# Minibinder variants against a Vibrio HEAT repeat protein

The target is a HEAT repeat domain-containing protein from Vibrio.

Target sequence: MELKTELEQWDGKNTDAITLIYQEHHFEPYFIAQIIELSEEESYCSGATWLLKHHFEAEEQLTDSEIDAVYGKLNDIENWEAKLHLLQAIPYMPISENNKPLVETFVRACLGDRNKFLRAWAYNALFVLSQQYPEYLGDVKRLFKIALRKEAPSIKARIKNILVQNKLENQTP

Starting binder sequence: MSRARRGKPTPEAVRRMRELLERAQRGDRAAARELRRRAVEYMGDEEFEEYVRKSSKDPLEEMLQMFEEMAAE

Computed backbone of the complex, before any changes:
């Protein structure tokens, strides 16, 4: 069955089902091009971006041109679940100088979202941006300090995990 | 059993849930079922499933870290 048809039939929730869709299609020659294209369509964008995120979690990679295509669409995405999956994908995609302002704009918008899942992963993505571009480190430190006082427990936990995993690795011999 | 959240876990409750996670990671299926049951008591079924869907690689570890944060507040 074609990928588009299977994403149409997916209920948006069953992760076993969409994992099976990934397993059946990720070998296809145009798989990445298809999911990047489908990420622009409201009916498919949540599933398509889930497949993209899962591709990285399965230890696969994208080419530089494919990464540019993803980042080029970033600020056109309105669906909140698609935004979440893209935030989760950012750690796997190097951020070029040309893409830096696009990623910054997207991440800062998600930091202000009322949805706590978006905010949690936006803090993570801002940290990732700061590891490649140190001019963001001051913002990360300030925003993390505020968030550790005022954010939801799940977000505080994520921030503490970021600090432990990266601060200990960066500072401990 | 109730699906409504019943407040934050105590530090002792979280420590026990972490012990269950460690046993579940070693293949103890009874520990895995008990951990889920305890987590659902604090979050409710719907929030638990949503958290699992929206987590990245290790949803139970992430969930335990959230509970640890709640217990420290």

All structures and binding effects described here are computed, not measured.

## 1. Ser56 to Lys

The binder's Ser56 to Lys variant shows much poorer predicted binding than the baseline, the best design so far, which here is the starting sequence. Ser56 lies in a binder loop and rests against target Trp121. With lysine there, no reliable bound arrangement is found, perhaps because a long, charged side chain fits badly where a small one sat. The substitution is dropped.

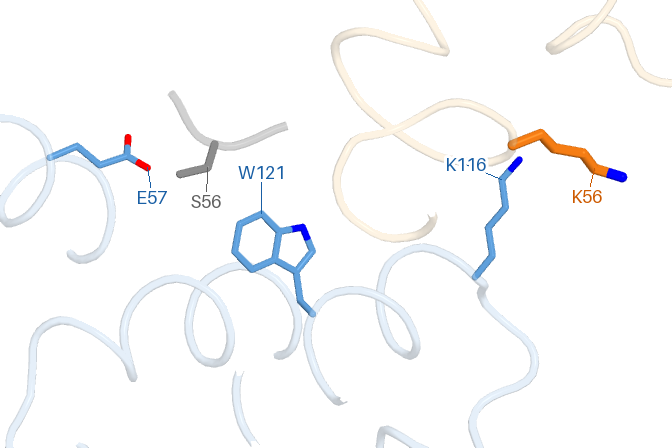
Ser56 to Lys overlaid on the earlier pose, with the old side chain gray, the new one orange, and target Glu57, Lys116 and Trp121 blue. Each close-up shows one of several predicted models, with close polar atoms joined by dashes; a bond that most other predictions lack is treated as absent in the text.

## 2. Met70 to Asp

For the Met70 to Asp variant, the computed result is a large loss of binding relative to the baseline. Met70, in binder helix 4, lies against target Pro153, whereas the variant cannot be placed on the target with confidence. Aspartate is short, polar and a poor helix former, so it may cover the proline badly or unsettle the helix. Met70 stays.

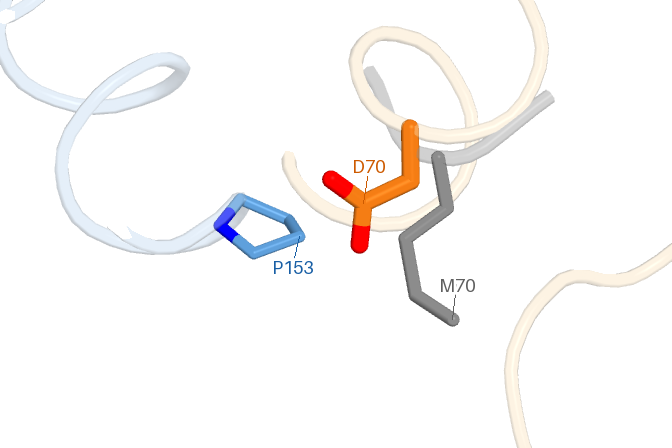
Met70 to Asp overlaid on the earlier pose, beside target Pro153.

## 3. Lys54 to Tyr

If the binder is given Lys54 to Tyr, it is predicted to bind the target far better. In helix 3, lysine contacts target Trp80, Leu84 and Phe117 and forms a salt bridge with target Glu81. Tyrosine keeps the three hydrophobic partners and the backbone hydrogen bond to target Gln88, and both packs against and hydrogen bonds to Glu81. Binder Tyr51 also gains contact with target Lys116 and a hydrogen bond to target Ser154.

An aromatic ring plausibly fills this hydrophobic patch better than a flexible chain, while the hydroxyl still offers the glutamate a partner. This variant becomes the baseline.

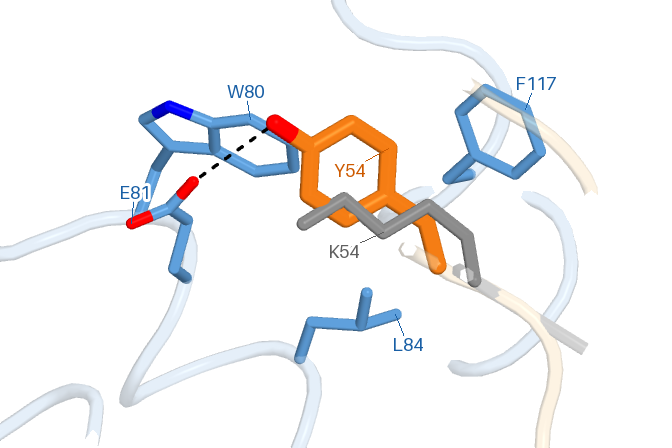
Lys54 to Tyr among target Trp80, Glu81, Leu84 and Phe117.

## 4. Lys57 to Tyr and Met70 to Ala

In the prediction, the variant with Lys57 to Tyr and Met70 to Ala seems to bind less strongly than the baseline. Binder loop residue Lys57 only grazes target Glu57, and tyrosine finds no lasting partner. Ala70 still meets target Pro153, but binder Tyr51 loses its packing against target Lys116 and Ser154. Either substitution could be responsible, and neither is kept.

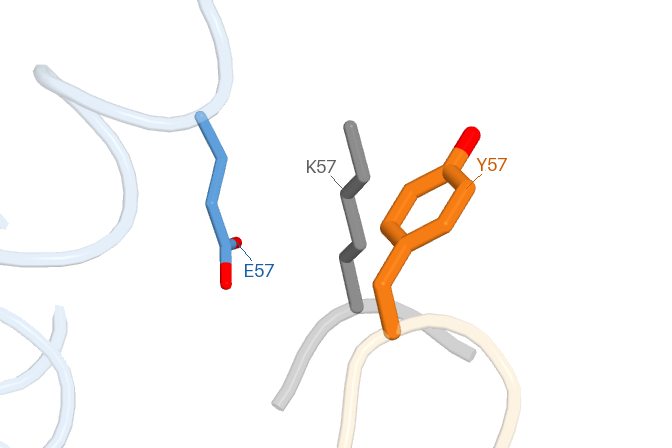
Binder Lys57 to Tyr near target Glu57.

## 5. Glu47 to Trp and Tyr54 to Met

The variant with Glu47 to Trp and Tyr54 to Met is expected to bind much less strongly. These helix 3 substitutions remove the acid that pairs with target Lys116 and the ring that sits against target Trp80, Glu81, Leu84 and Phe117. No dependable complex emerges. Both losses could matter, but their shares cannot be separated. The baseline stands.

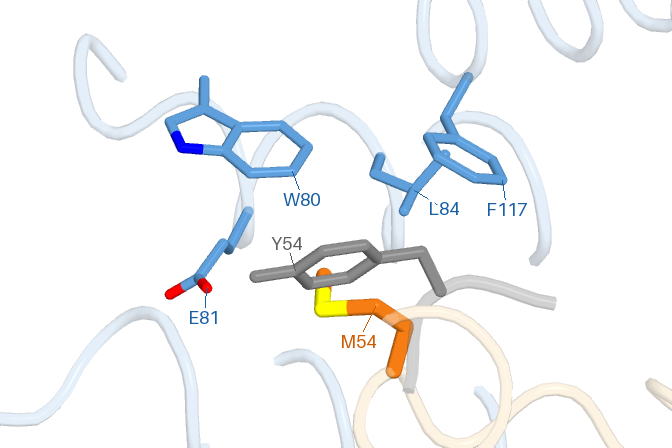
Tyr54 to Met overlaid on the earlier pose, with target Trp80, Glu81, Leu84 and Phe117.

## 6. Tyr54 to Gln and Ser56 to Asp

The variant with Tyr54 to Gln and Ser56 to Asp shows far poorer modelled binding. Tyr54 covers the patch around target Trp80 and Phe117, and Ser56 touches target Trp121, but neither replacement holds a stable contact. The binder shifts, and its Tyr51 lets go of target Lys116 and its hydrogen bond to target Ser154. Glutamine and aspartate are probably poor partners for these largely nonpolar surfaces. Both are discarded.

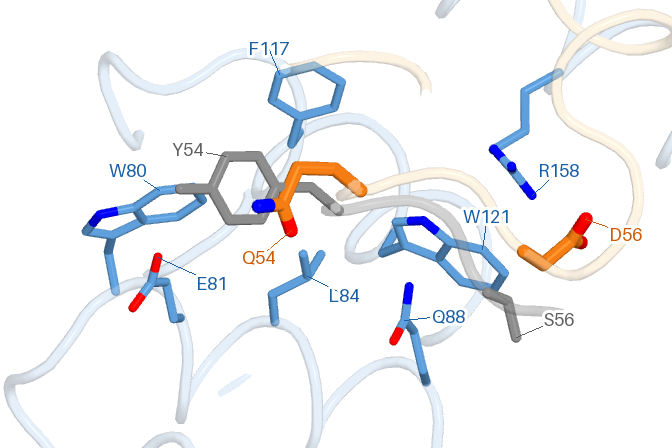
Tyr54 to Gln and Ser56 to Asp, with target residues including Trp80, Leu84, Phe117 and Trp121.

## 7. Ser56 to His and Met66 to Tyr

For the variant with Ser56 to His and Met66 to Tyr, the predicted result is a large loss in binding. His56 keeps serine's contact with target Trp121, packs against target Glu57 and Gln88, and hydrogen bonds to target Glu57 and Tyr92. Binder Lys57 also bonds to Tyr92. In helix 4, Tyr66 meets target Pro153 and Ser154 as methionine does.

Although binder Tyr51 loses its packing with target Lys116, the contacts do not readily explain so large a drop. Added contacts alone are evidently no guarantee of improvement, and the baseline is unchanged.

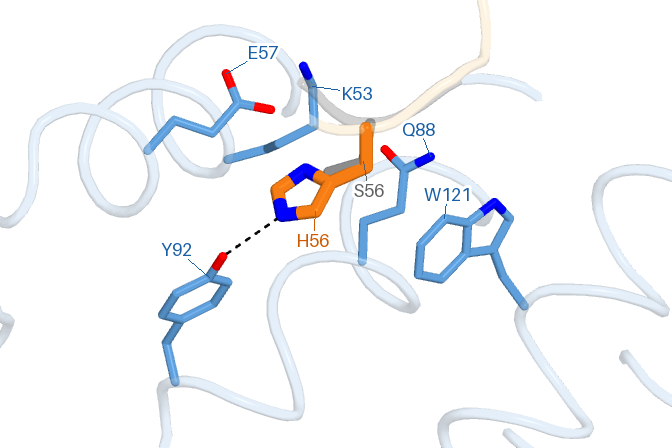
Ser56 to His with target Glu57, Gln88, Tyr92 and Trp121.

## 8. Glu69 to Arg

Given Glu69 to Arg, the binder is predicted to bind the target far worse. Glu69 in helix 4 lies against target Pro153 and Lys156 and forms a salt bridge with target Lys160. The arginine variant has no trustworthy placement. Charge reversal is the likely cause, since it exchanges attraction for repulsion beside the target's lysines. Glu69 is retained.

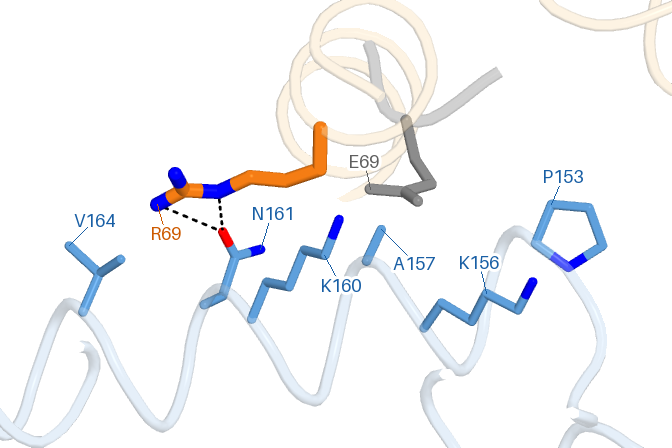
Glu69 to Arg near target Pro153, Lys156, Ala157 and Lys160.

## 9. Arg53 to Lys and Lys57 to Thr

The variant with Arg53 to Lys and Lys57 to Thr appears, as modelled, to bind less strongly than the baseline. Arg53 in helix 3 leans on target Lys13, while Lys53 instead bonds to the backbone of target Gly12 and pairs with target Glu81. Thr57, like lysine, only brushes target Glu57. Binder Tyr51 loses its packing with target Lys116 and its bond to target Ser154, which may outweigh the new salt bridge. Neither substitution is adopted.

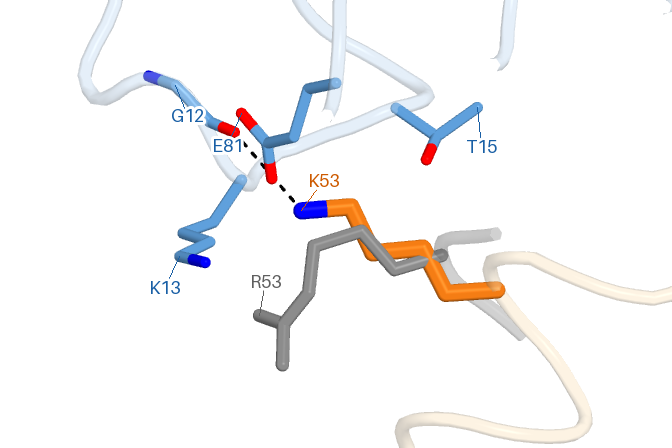
Arg53 to Lys with target Gly12, Lys13, Thr15 and Glu81.

## 10. Glu50 to Arg and Ser55 to Gly

The variant with Glu50 to Arg and Ser55 to Gly is expected to bind more strongly. Arg50 in helix 3 rests on target Phe117, as glutamate does. In the loop, Ser55 only skims target Gln88, while Gly55 also comes lightly against target Phe117, Trp121 and Arg158. The backbone hydrogen bond of binder Tyr54 moves from target Gln88 to Trp121.

Glycine's small size and flexibility may let the loop settle more comfortably, but the gain cannot be assigned to either substitution. Both join Tyr54 in the new baseline.

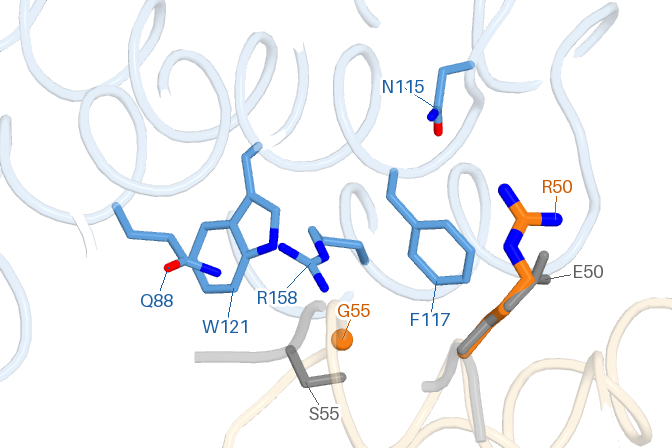
Ser55 to Gly and Glu50 to Arg with target Gln88, Asn115, Phe117, Trp121 and Arg158.

## 11. Tyr54 to Trp

The Tyr54 to Trp variant shows poorer computed binding. Tryptophan preserves the packing against target Trp80, Leu84 and Phe117 and the backbone bond to target Trp121, but it neither touches nor hydrogen bonds to target Glu81. This suggests that the site rewards tyrosine's hydroxyl and shape as well as its aromatic surface. Tyr54 stays.

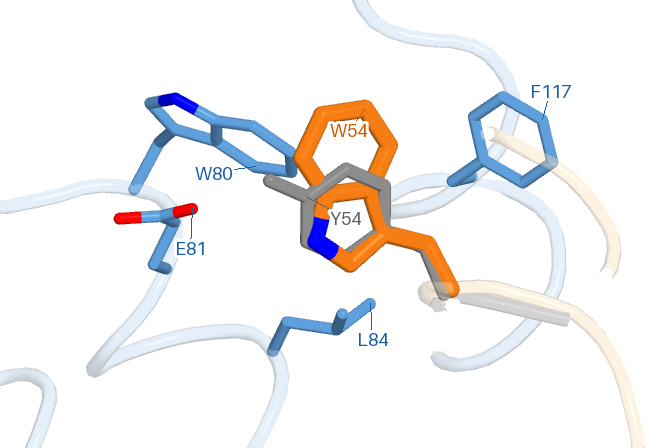
Tyr54 to Trp among target Trp80, Glu81, Leu84 and Phe117.

## 12. Met66 to Trp

When binding is computed for the Met66 to Trp variant, the result is a large loss relative to the baseline. Met66 lies against target Pro153 and Ser154, and with tryptophan no convincing complex is obtained. A bulky, rigid ring may keep helix 4 from seating where flexible methionine can adapt. That would also fit Tyr66 in variant 7, although it was not tested alone. Met66 remains.

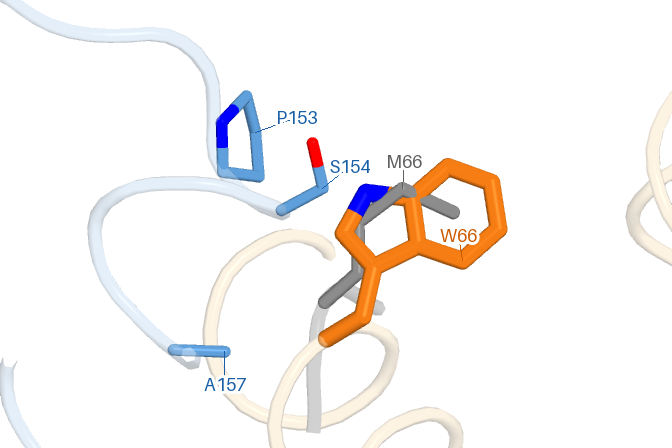
Met66 to Trp beside target Pro153, Ser154 and Ala157.

## 13. Ser56 to Gly and Met70 to Glu

If the binder is given Ser56 to Gly and Met70 to Glu, it is predicted to bind worse. In this baseline Ser56 only grazes target Trp121 and Arg158, and glycine makes similarly faint contact with target Gln88 and Trp121. Glu70 keeps methionine's contact with target Pro153, and binder Tyr54 regains a backbone bond to Gln88. These contacts do not explain the decline. The pair is dropped.

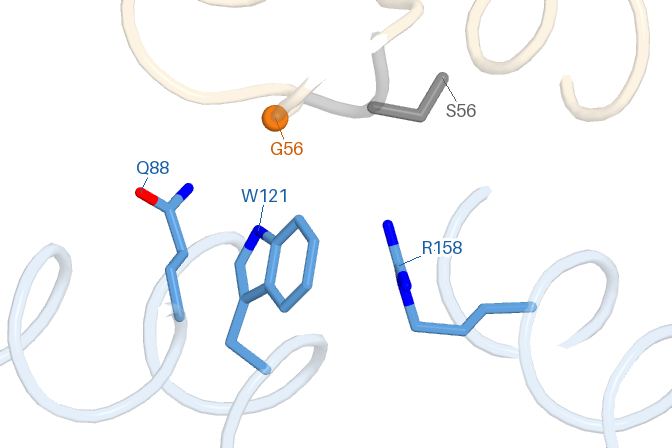
Ser56 to Gly near target Gln88, Trp121 and Arg158.

## 14. Arg50 to Glu and Glu62 to Asn

It seems from the prediction that the variant with Arg50 to Glu and Glu62 to Asn binds far less strongly. Binder position 50 touches target Phe117 either way. In helix 4, Glu62 forms a salt bridge with target Arg158, which the shorter, neutral asparagine hardly reaches. Packing is also lost between binder Tyr51 and target Lys116, and between binder Glu69 and target Lys160. The missing salt bridge is a plausible cause, though the reversion at 50 may contribute. The baseline holds.

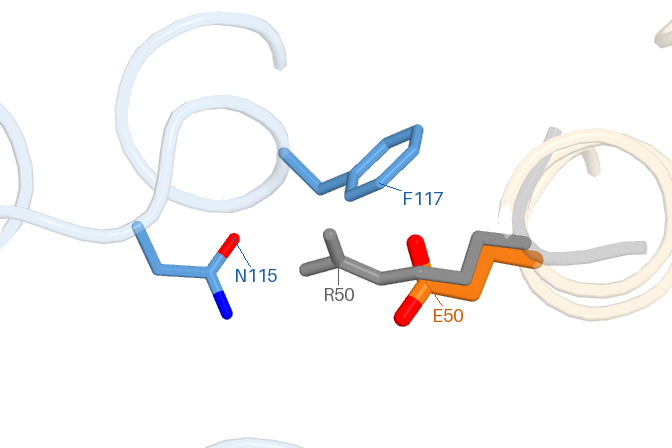
Arg50 to Glu beside target Asn115 and Phe117.

## 15. Ala4 to Arg and Ser56 to Gly

The variant with Ala4 to Arg and Ser56 to Gly is expected to bind about as strongly as the baseline. Binder loop position 4 has no persistent target contact in either form. Gly56 exchanges serine's light touches on target Trp121 and Arg158 for others on target Glu57, Gln88 and Trp121. Binder Arg53 gains contact with target Trp10, and binder Tyr54 a backbone bond to Gln88. Glycine seems tolerable in this pairing, but neither substitution is carried forward.

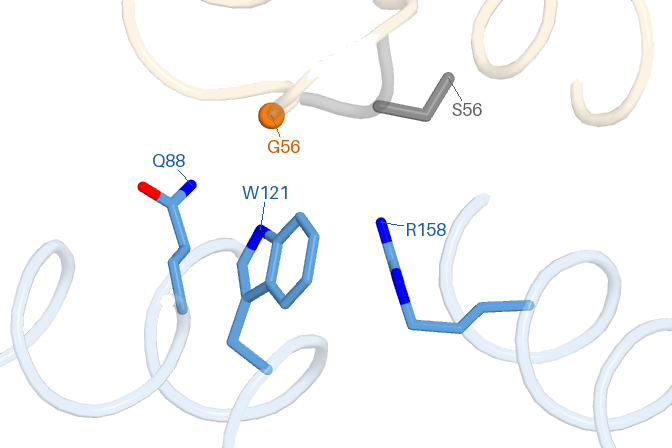
Ser56 to Gly with target Gln88, Trp121 and Arg158.

## 16. Met70 to Glu

The Met70 to Glu variant shows essentially unchanged predicted binding. Both side chains lie against target Pro153. Negative charge alone therefore seems not to explain variant 2: glutamate's extra length and greater helix preference may set it apart from aspartate, although the baselines also differ. Taken with variant 15, this hints that the loss in variant 13 comes from combining its substitutions. The baseline keeps Met70.

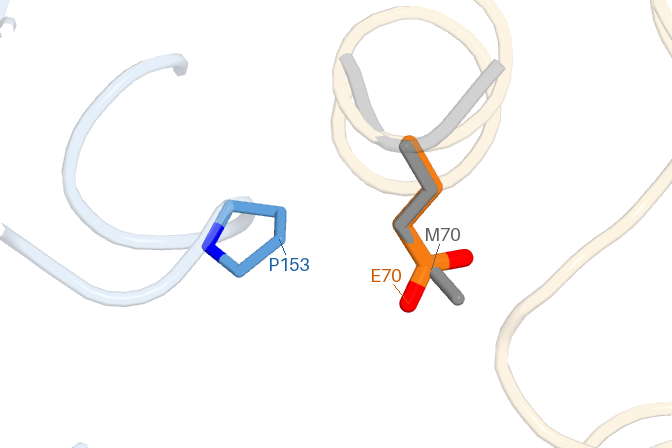
Met70 to Glu beside target Pro153.

## 17. Gly55 to Trp

For the Gly55 to Trp variant, the modelled result is a large loss of binding. Where glycine makes only glancing contacts, tryptophan packs against target Phe117, Ala120 and Ser154 and forms backbone bonds to target Gln88 and Trp121. Binder Arg50 gains contact with target Trp80, and binder Tyr54 a backbone bond to Gln88. However, binder Tyr51 loses its hydrogen bonds to target Lys116 and Ser154 and its packing on Lys116. The large ring may win its contacts by displacing a more valuable neighbour. Gly55 stays.

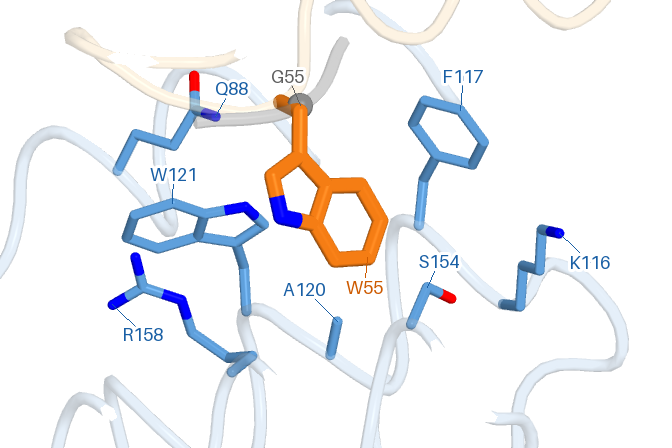
Gly55 to Trp with target residues including Lys116, Phe117, Ala120, Trp121 and Ser154.

## The resulting design and the target's preferences

The best design overall is variant 10, which carries Glu50 to Arg, Lys54 to Tyr and Ser55 to Gly. It is predicted to bind far better than the starting binder, with a confidently modelled interface.

Final binder sequence: MSRARRGKPTPEAVRRMRELLERAQRGDRAAARELRRRAVEYMGDEEFERYVRYGSKDPLEEMLQMFEEMAAE

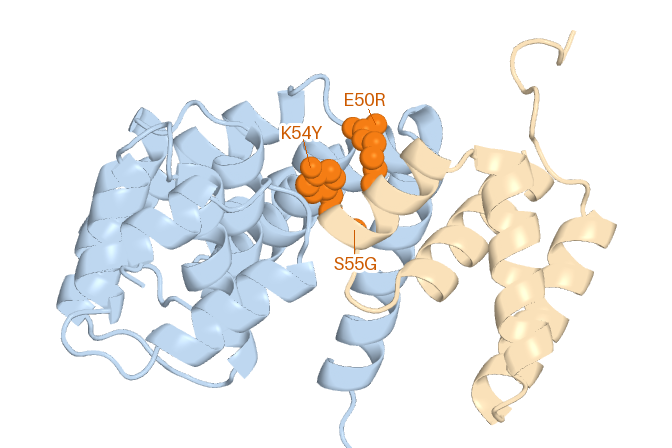
The whole final complex, with the target pale blue, the binder pale orange and the side chains that differ from the start as orange spheres.

The predictions most clearly favor tyrosine at binder position 54, where it covers target Trp80, Leu84 and Phe117 and hydrogen bonds to target Glu81. Also on helix 3, Glu47 supplies an acid for target Lys116, and Tyr51 engages target Lys116 and Ser154. Tyr51 is never substituted, but its contacts erode in several poorer variants. Arg50 and Gly55 are favored as a pair, and loop position 56 appears to suit a small, uncharged residue.

On helix 4, the favored design sets acids against the target's basic residues: Glu62 with Arg158, and Glu69 with Lys160, the only one of these pairs tested alone. Just beyond the helix, binder Glu73 pairs with target Lys156. Flexible side chains suit the surface at target Pro153, with methionine at binder position 66 and methionine or glutamate at 70.

The predictions argue against tryptophan at binder positions 54, 55 and 66, lysine at 56, arginine at 69 and aspartate at 70. They also disfavor new contacts that come at the expense of those made by Tyr51.